The target was a HEPN domain-containing protein from Betaproteobacteria.

Target sequence: MTDEAKFNRFSIALKDFEKAKAFLAEAKNQQYGGLIHEALVFSAIICYFRPFTHNEKDPNSAAAPKLELSDFAPLSPDELCIHEICKELRNKALAHAEIKHHPTRLDRETGLISSAIFSLVGRAPDLEGLSELICKFIKQCHNKRADYVHAVRAP

Starting nanobody, numbered sequentially along the chain: QVQLVESGGGLVQAGGSLRLSCVVSGSVTRVIRMGWYRQAPGKQRELVAAIYPSGNTGYVDSVKGRFTISKDNAKKTVYLQMNSLKPEDTADYFCNLLLLQGGLKEVWGQGTQVTVSS

Predicted complex (target, then binder):
Amino acid sequence: MTDEAKFNRFSIALKDFEKAKAFLAEAKNQQYGGLIHEALVFSAIICYFRPFTHNEKDPNSAAAPKLELSDFAPLSPDELCIHEICKELRNKALAHAEIKHHPTRLDRETGLISSAIFSLVGRAPDLEGLSELICKFIKQCHNKRADYVHAVRAP
Amino acid sequence: QVQLVESGGGLVQAGGSLRLSCVVSGSVTRVIRMGWYRQAPGKQRELVAAIYPSGNTGYVDSVKGRFTISKDNAKKTVYLQMNSLKPEDTADYFCNLLLLQGGLKEVWGQGTQVTVSS
């Protein structure tokens, strides 16, 4: 992996982590368990986990490889649990998006019971713990990215 | 193999209090959180309160300030203290345990009925 790619993967991750942090901050201002709260938590989890997923690679772009947990300082058991919950929730949300398995389409005639087809409120990790973990990753991304700043200078 | 047994439900007058208990039996692994849900007749089951291993808690707005979730790890028990009860709190209350064991796993209790009379 080139030094430019190393710099860029942290920079891309920072954008996603900052967005996740912002979604969680706004979720605190919403009615717990309400529709807006659930949407913000969903968005936060998606943005949080995106750096750890494969990005589309384009030979003509500065696309970067995914992050691994080994790119960061070791997580505590509680932090690792939060990370794994976010992975599972993201995977479940993607599975629920499939048409043939989407509960809303099977229950459309009863409509009123499908407003929470996939409830994240009851399954979300400790959101304060997630916010703290995101802040830890943001700080480390800044520090680690600094090691490769030379690779993005003009020749 | 993990079982949840709720108790403490019953009939209570509006303004009264009840304390629900949920005893966890069996071998548990990585507990993500414990929670109380409720389901009124003809309605969807809804989260009421959650507690995390850190001790952090969450409450839906309709019960915030009136209900308190707590746990006793030595007794493997989760409590829901319900104060200032209203007729709208009438429901079956279910304990829920969320585990990370080969993926995300939920365990449900059988429920305990709470009836609040006006």

All structures and outcomes here came from a prediction model rather than from measurement, so real binding may differ.

## Variant 1: positions 59, 100 and 104

The starting binder, the first reference, received Y to N at position 59, L to K at position 100 and L to I at position 104. Y59 in CDR2 had grazed target Y32. In CDR3, L100 had rested against target E84, and L104 against target E88, K92 and R123.

The result was predicted to be a far poorer binder than the reference. It had no reliable docked position, and no single swap could be blamed.

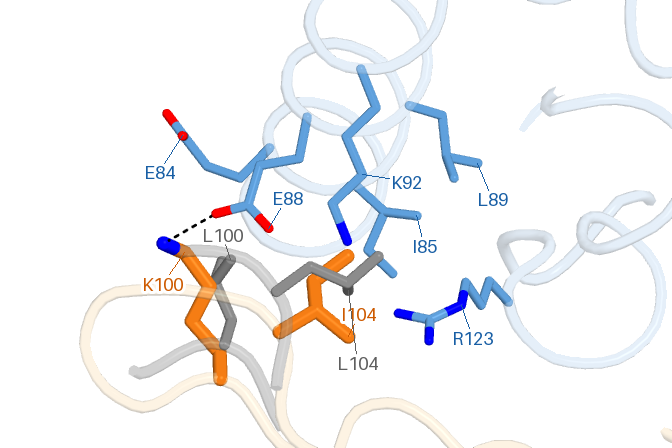
L to K at position 100 and L to I at position 104 near target E84, E88, K92 and R123, with old side chains gray, new ones orange and target residues blue. Throughout, dashed lines are the polar contacts of just the one model drawn; some don't hold up in repeat predictions, and the text doesn't count them.

## Variant 2: position 54

The swap was S to P at position 54 in CDR2, where serine had hydrogen-bonded to target D126.

Adding it was expected to make binding much weaker. The model could not place the binder with confidence. Proline has neither a hydroxyl nor a backbone NH to offer a carboxylate, and it may also have distorted the loop.

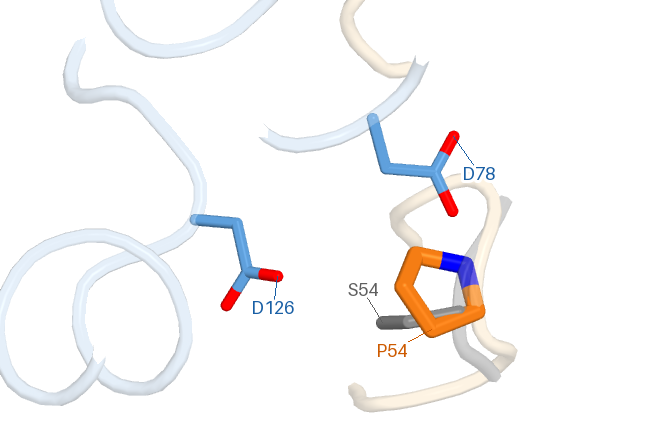
S to P at position 54, with target D78 and D126.

## Variant 3: position 98

This variant had L to Y at position 98 in CDR3, where leucine had lain against target R123.

Basically, the swap pushed predicted binding upward, and this became the reference. Y98 kept the packing and added a hydrogen bond to the R123 backbone, although binder Y52 lost its bond to the backbone of target A124. Tyrosine probably suited the spot by offering both a flat face for the arginine and a polar tip.

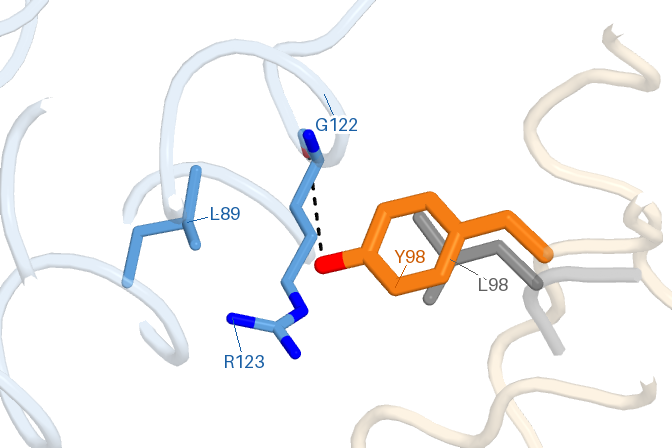
L to Y at position 98, with target L89, G122 and R123.

## Variant 4: position 106

Next came E to D at position 106 in CDR3, where glutamate had formed a salt bridge with target R123.

The variant was predicted to bind far more tightly than the reference and replaced it, carrying Y98 and D106 forward. D106 kept the bridge. Binder R30 paired with target E84, as in the starting design, while binder R33 came close to the like-charged R123. The shorter acid may have held R123 with less flexibility, but the contacts hardly explained so large a gain.

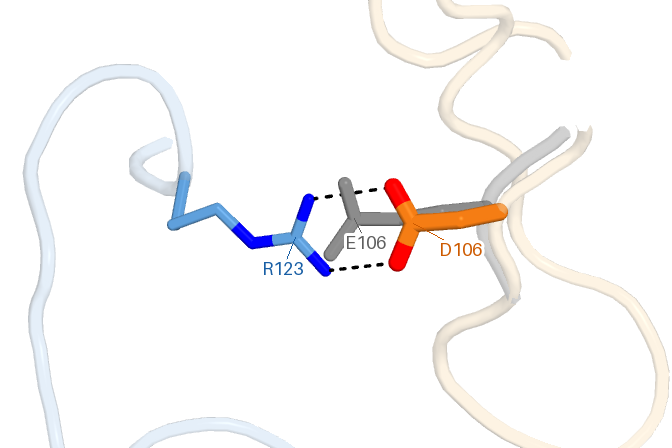
E to D at position 106, with target R123.

## Variant 5: position 104

Here L to I at position 104 was tried alone. In the current reference, leucine had nestled against E88, L89 and K92 on a target helix.

That gave what was likely a far poorer binder, according to the model. I104 still met E88 and L89 but no longer reached K92. Isoleucine branches closer to the backbone, so shape probably mattered more than hydrophobicity alone.

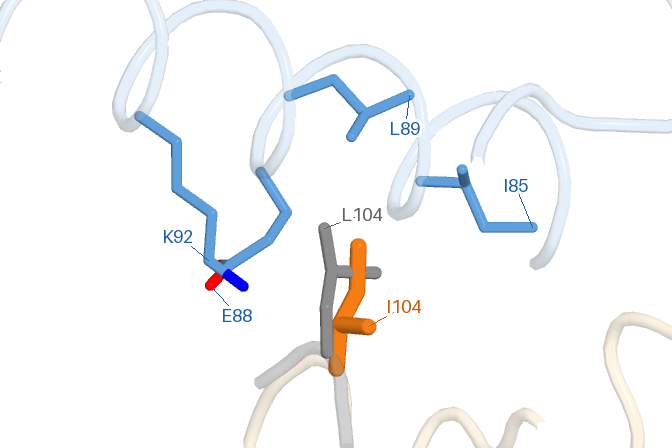
L to I at position 104, with target I85, E88, L89 and K92.

## Variant 6: position 106

The swap D to I at position 106 replaced the aspartate that had paired with target R123.

It was expected to weaken binding greatly, and no dependable binding arrangement emerged. A hydrocarbon side chain cannot balance arginine's charge, which suggested that the salt bridge was an anchor.

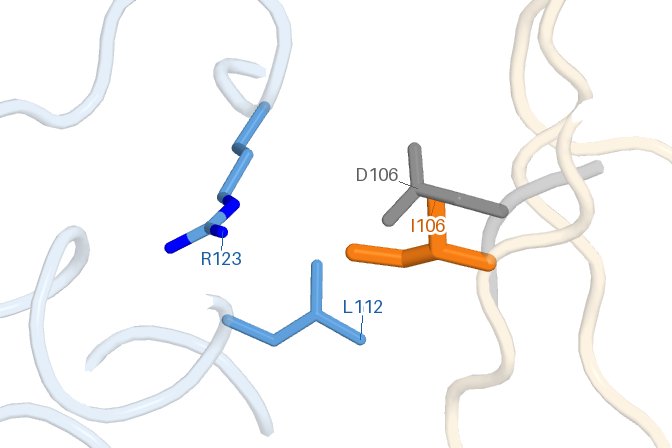
D to I at position 106, with target L112 and R123.

## Variant 7: positions 32, 33 and 54

This variant combined I to Y at position 32, R to T at position 33 and S to N at position 54. In CDR1, I32 had touched target I85, and R33 had hydrogen-bonded to the backbone of target G122 while sitting near R123. S54 had bonded to target D126.

Together they drove predicted binding sharply downward. The complex was too uncertain to read, and with three contact sites altered, the cause stayed open.

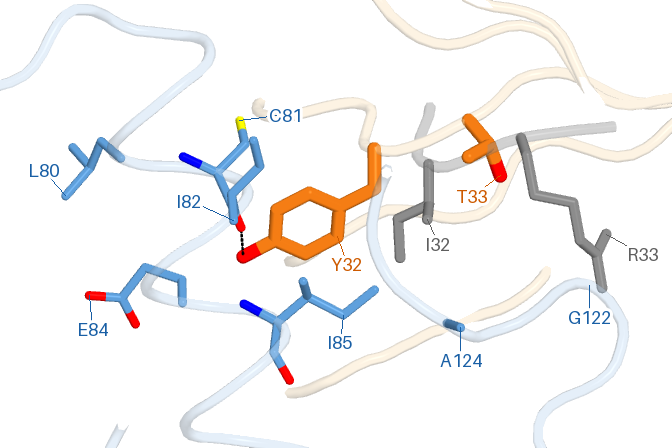
I to Y at position 32 and R to T at position 33, with target C81, I85, G122 and A124.

## Variant 8: positions 98, 103 and 104

CDR3 received Y to E at position 98, G to K at position 103 and L to F at position 104. Y98 had leaned on target R123 and bonded to its backbone, G103 had brushed target E88, and L104 had covered target E88, L89 and K92.

The variant was computed to bind far less tightly than the reference. E98 stayed against R123 but lost the hydrogen bond, K103 found no lasting partner, and F104 kept leucine's neighbors. Neither new charge made a salt bridge, though the loss could not be divided among the swaps.

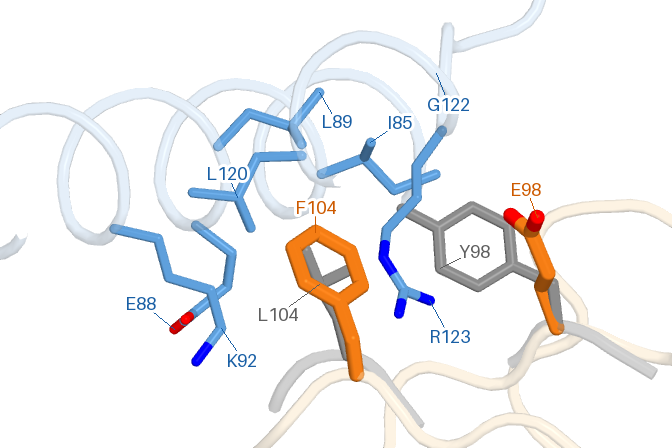
Y to E at position 98 and L to F at position 104, with target E88, L89, K92 and R123.

## Variant 9: position 52

The swap was Y to H at position 52 in CDR2, where tyrosine had lain across target P125 and D126.

This was predicted to be a poorer binder than the reference. H52 retained D126 but lost P125. Aromatic rings stack well on proline, and the smaller, more polar ring probably covered it less effectively.

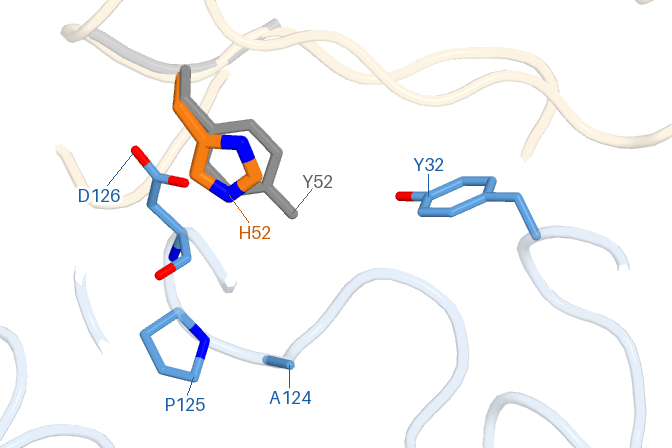
Y to H at position 52, with target A124, P125 and D126.

## Variant 10: position 106

With D to N at position 106, an amide replaced the acid that had bridged to target R123.

Adding it was expected to make binding much weaker. N106 made only glancing contact with R123. Because asparagine is nearly the same size as aspartate, the missing charge was the likely cause, consistent with the isoleucine result.

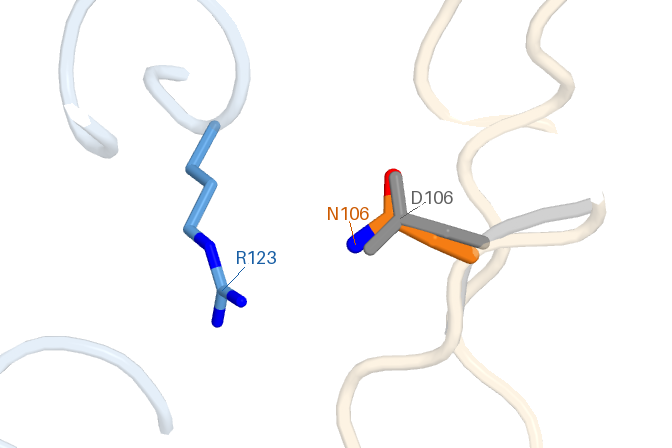
D to N at position 106, with target R123.

## Variant 11: positions 33, 52 and 59

The swaps were R to S at position 33, Y to F at position 52 and Y to F at position 59. R33 had bonded to the backbone of target G122, Y52 had covered target P125 and D126, and Y59 had skimmed target Y32.

The set nudged nothing upward overall: predicted binding plainly fell. Both phenylalanines kept the tyrosines' contacts, whereas S33 hardly reached G122. The lost hydrogen bond was a plausible cause, but it was not isolated.

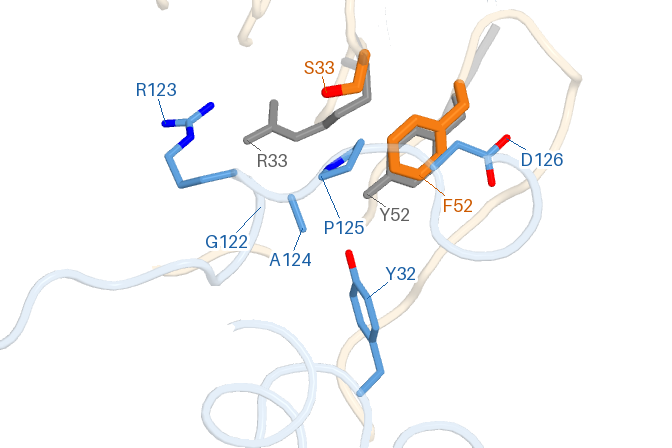
R to S at position 33 and Y to F at position 52, with target G122, R123, P125 and D126.

## Variant 12: position 32

This variant had I to E at position 32, where isoleucine had made a hydrophobic contact with target I85.

It was predicted to bind far less tightly than the reference. E32 lay against target C81 and I85. Binder R30 lost its bridge to target E84, and binder L47 left target V121. New hydrogen bonds from binder Y37 and Y52 did not compensate, probably because a charge on this nonpolar patch was costly.

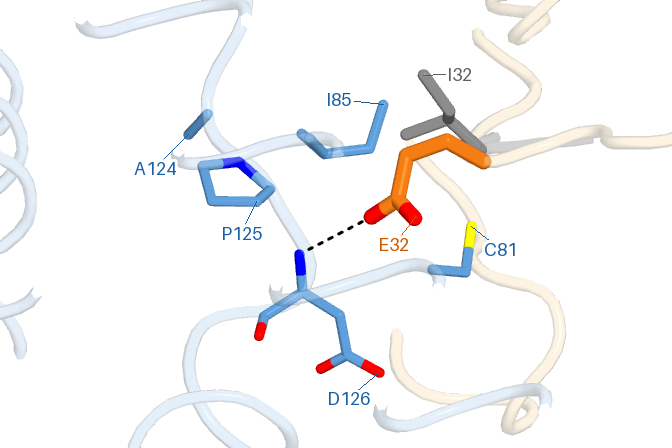
I to E at position 32, with target C81 and I85.

## Variant 13: positions 33, 52 and 59

Here R to E at position 33 came with Y to F at position 52 and Y to S at position 59. The old residues had, respectively, bonded to the backbone of target G122, covered target P125 and D126, and grazed target Y32.

The model rated this a far poorer binder. F52 and S59 kept similar contacts, and binder Y37 gained a hydrogen bond to target R123. E33 touched G122 without bonding to it or pairing with R123. Losing the backbone bond may again have contributed, though the other swaps could not be excluded.

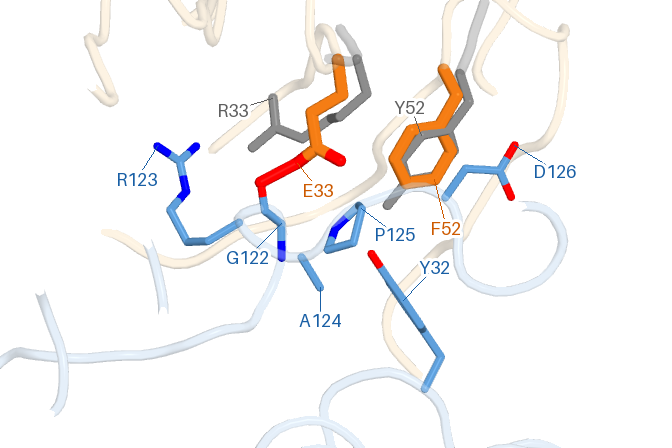
R to E at position 33 and Y to F at position 52, with target G122, R123, P125 and D126.

## Variant 14: position 59

The swap Y to N at position 59 was tried alone, at a tyrosine that had only brushed target Y32.

It was expected to leave binding about the same, so the reference stayed. The N59 backbone hydrogen-bonded to target Q31, and binder Y52 bonded to target Y32, without net benefit. This side chain apparently contributed little.

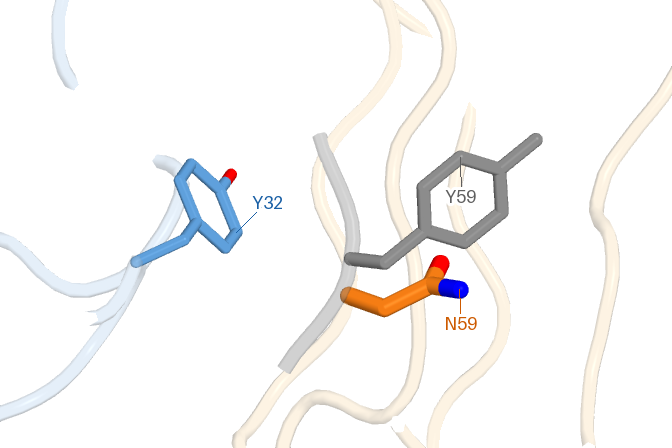
Y to N at position 59, with target Y32.

## Variant 15: position 104

Next was L to F at position 104 by itself, replacing the leucine against target E88, L89 and K92.

The swap pushed predicted binding far downward. Yet F104 kept all three neighbors and added target I85, which binder L100 also reached. The contacts did not explain the drop, although the rigid ring may have fitted the helix awkwardly.

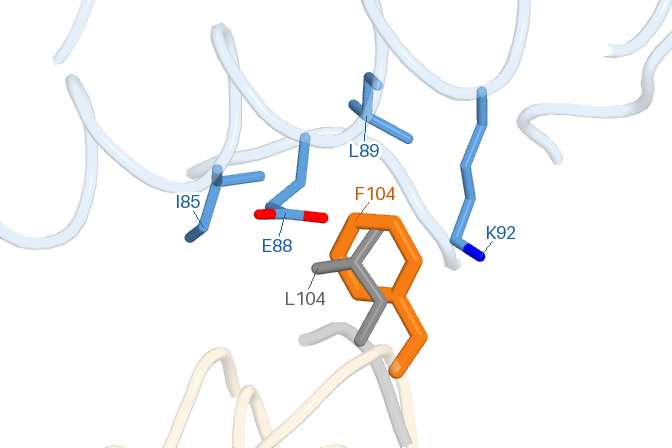
L to F at position 104, with target I85, E88, L89 and K92.

## Variant 16: position 104

This variant put L to Q at position 104, again replacing the contact with target E88, L89 and K92.

It was expected to bind less tightly than the reference, though the loss was smaller than with isoleucine or phenylalanine. Q104 gave up those neighbors for target I85. Flexible glutamine may have been easier to accommodate than the stiffer side chains, without reproducing leucine's fit.

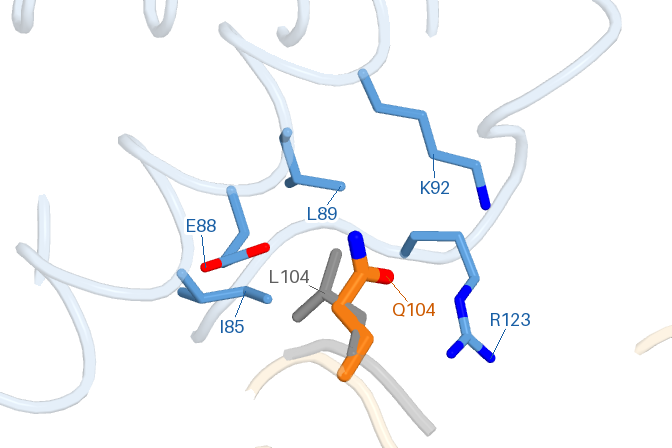
L to Q at position 104, with target I85, E88, L89 and K92.

## Variant 17: positions 33, 58 and 101

The swaps were R to N at position 33, G to V at position 58 and Q to R at position 101. R33 had bonded to the backbone of target G122 near R123, G58 in CDR2 had scarcely met target Y32, and Q101 in CDR3 had lacked a consistent partner.

This was predicted to be a better binder and became the reference. N33 preserved the backbone bond without a positive charge beside R123, V58 settled against target Y32, and R101 remained unpartnered. Binder Y37 bonded to target R123 and binder L47 reached target G122, while binder L104 lost target K92. Reduced repulsion and added packing were both plausible reasons, but no swap was isolated.

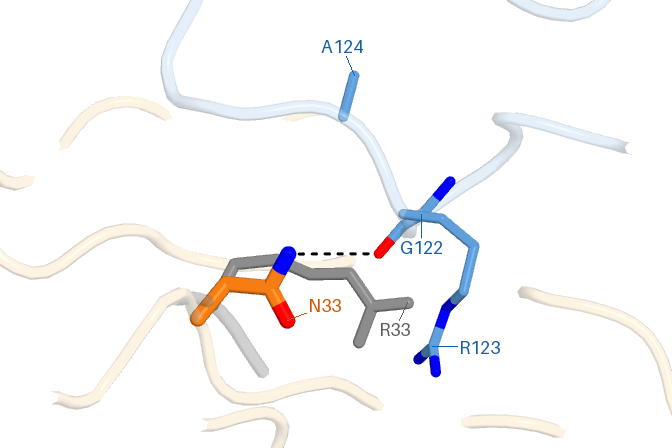
R to N at position 33, with target G122, R123 and A124.

## The final design

The best design overall was variant 17, carrying N33, V58, Y98, R101 and D106. It had a confidently modelled interface and was predicted to bind far better than the start.

Final sequence: QVQLVESGGGLVQAGGSLRLSCVVSGSVTRVINMGWYRQAPGKQRELVAAIYPSGNTVYVDSVKGRFTISKDNAKKTVYLQMNSLKPEDTADYFCNLYLLRGGLKDVWGQGTQVTVSS

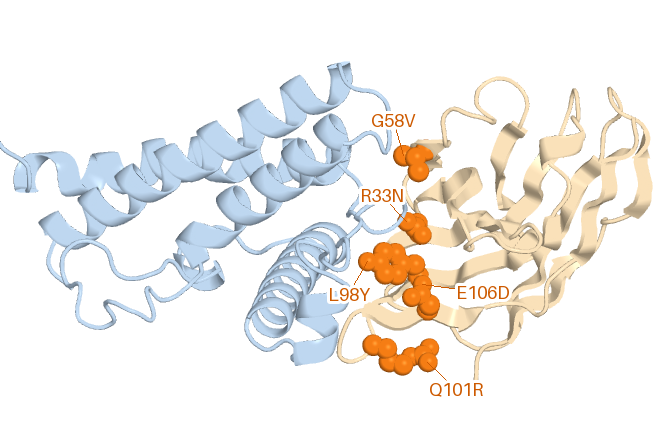
The final complex, with the target pale blue, the binder pale orange and side chains that differ from the start as orange spheres.

The predictions favored a binder built around target R123: a short acid at position 106, tyrosine at position 98, and hydrogen bonds from binder Y37 and N96. On the same target loop, they favored a large aromatic at position 52 over P125 and small polar groups, binder S54 and N56, beside D126. A neutral hydrogen-bonding residue at position 33 appeared to suit G122, though it was only tested alongside other swaps.

Against the target helix, they favored isoleucine at position 32 and leucine specifically at position 104, with binder L100 adding packing and binder R30 pairing with target E84. Binder L47 and V58 covered target Y32, while position 59 tolerated asparagine. The predictions argued against removing the charge at position 106, or introducing proline at 54, an acid at 32, histidine at 52, or a differently shaped side chain at 104.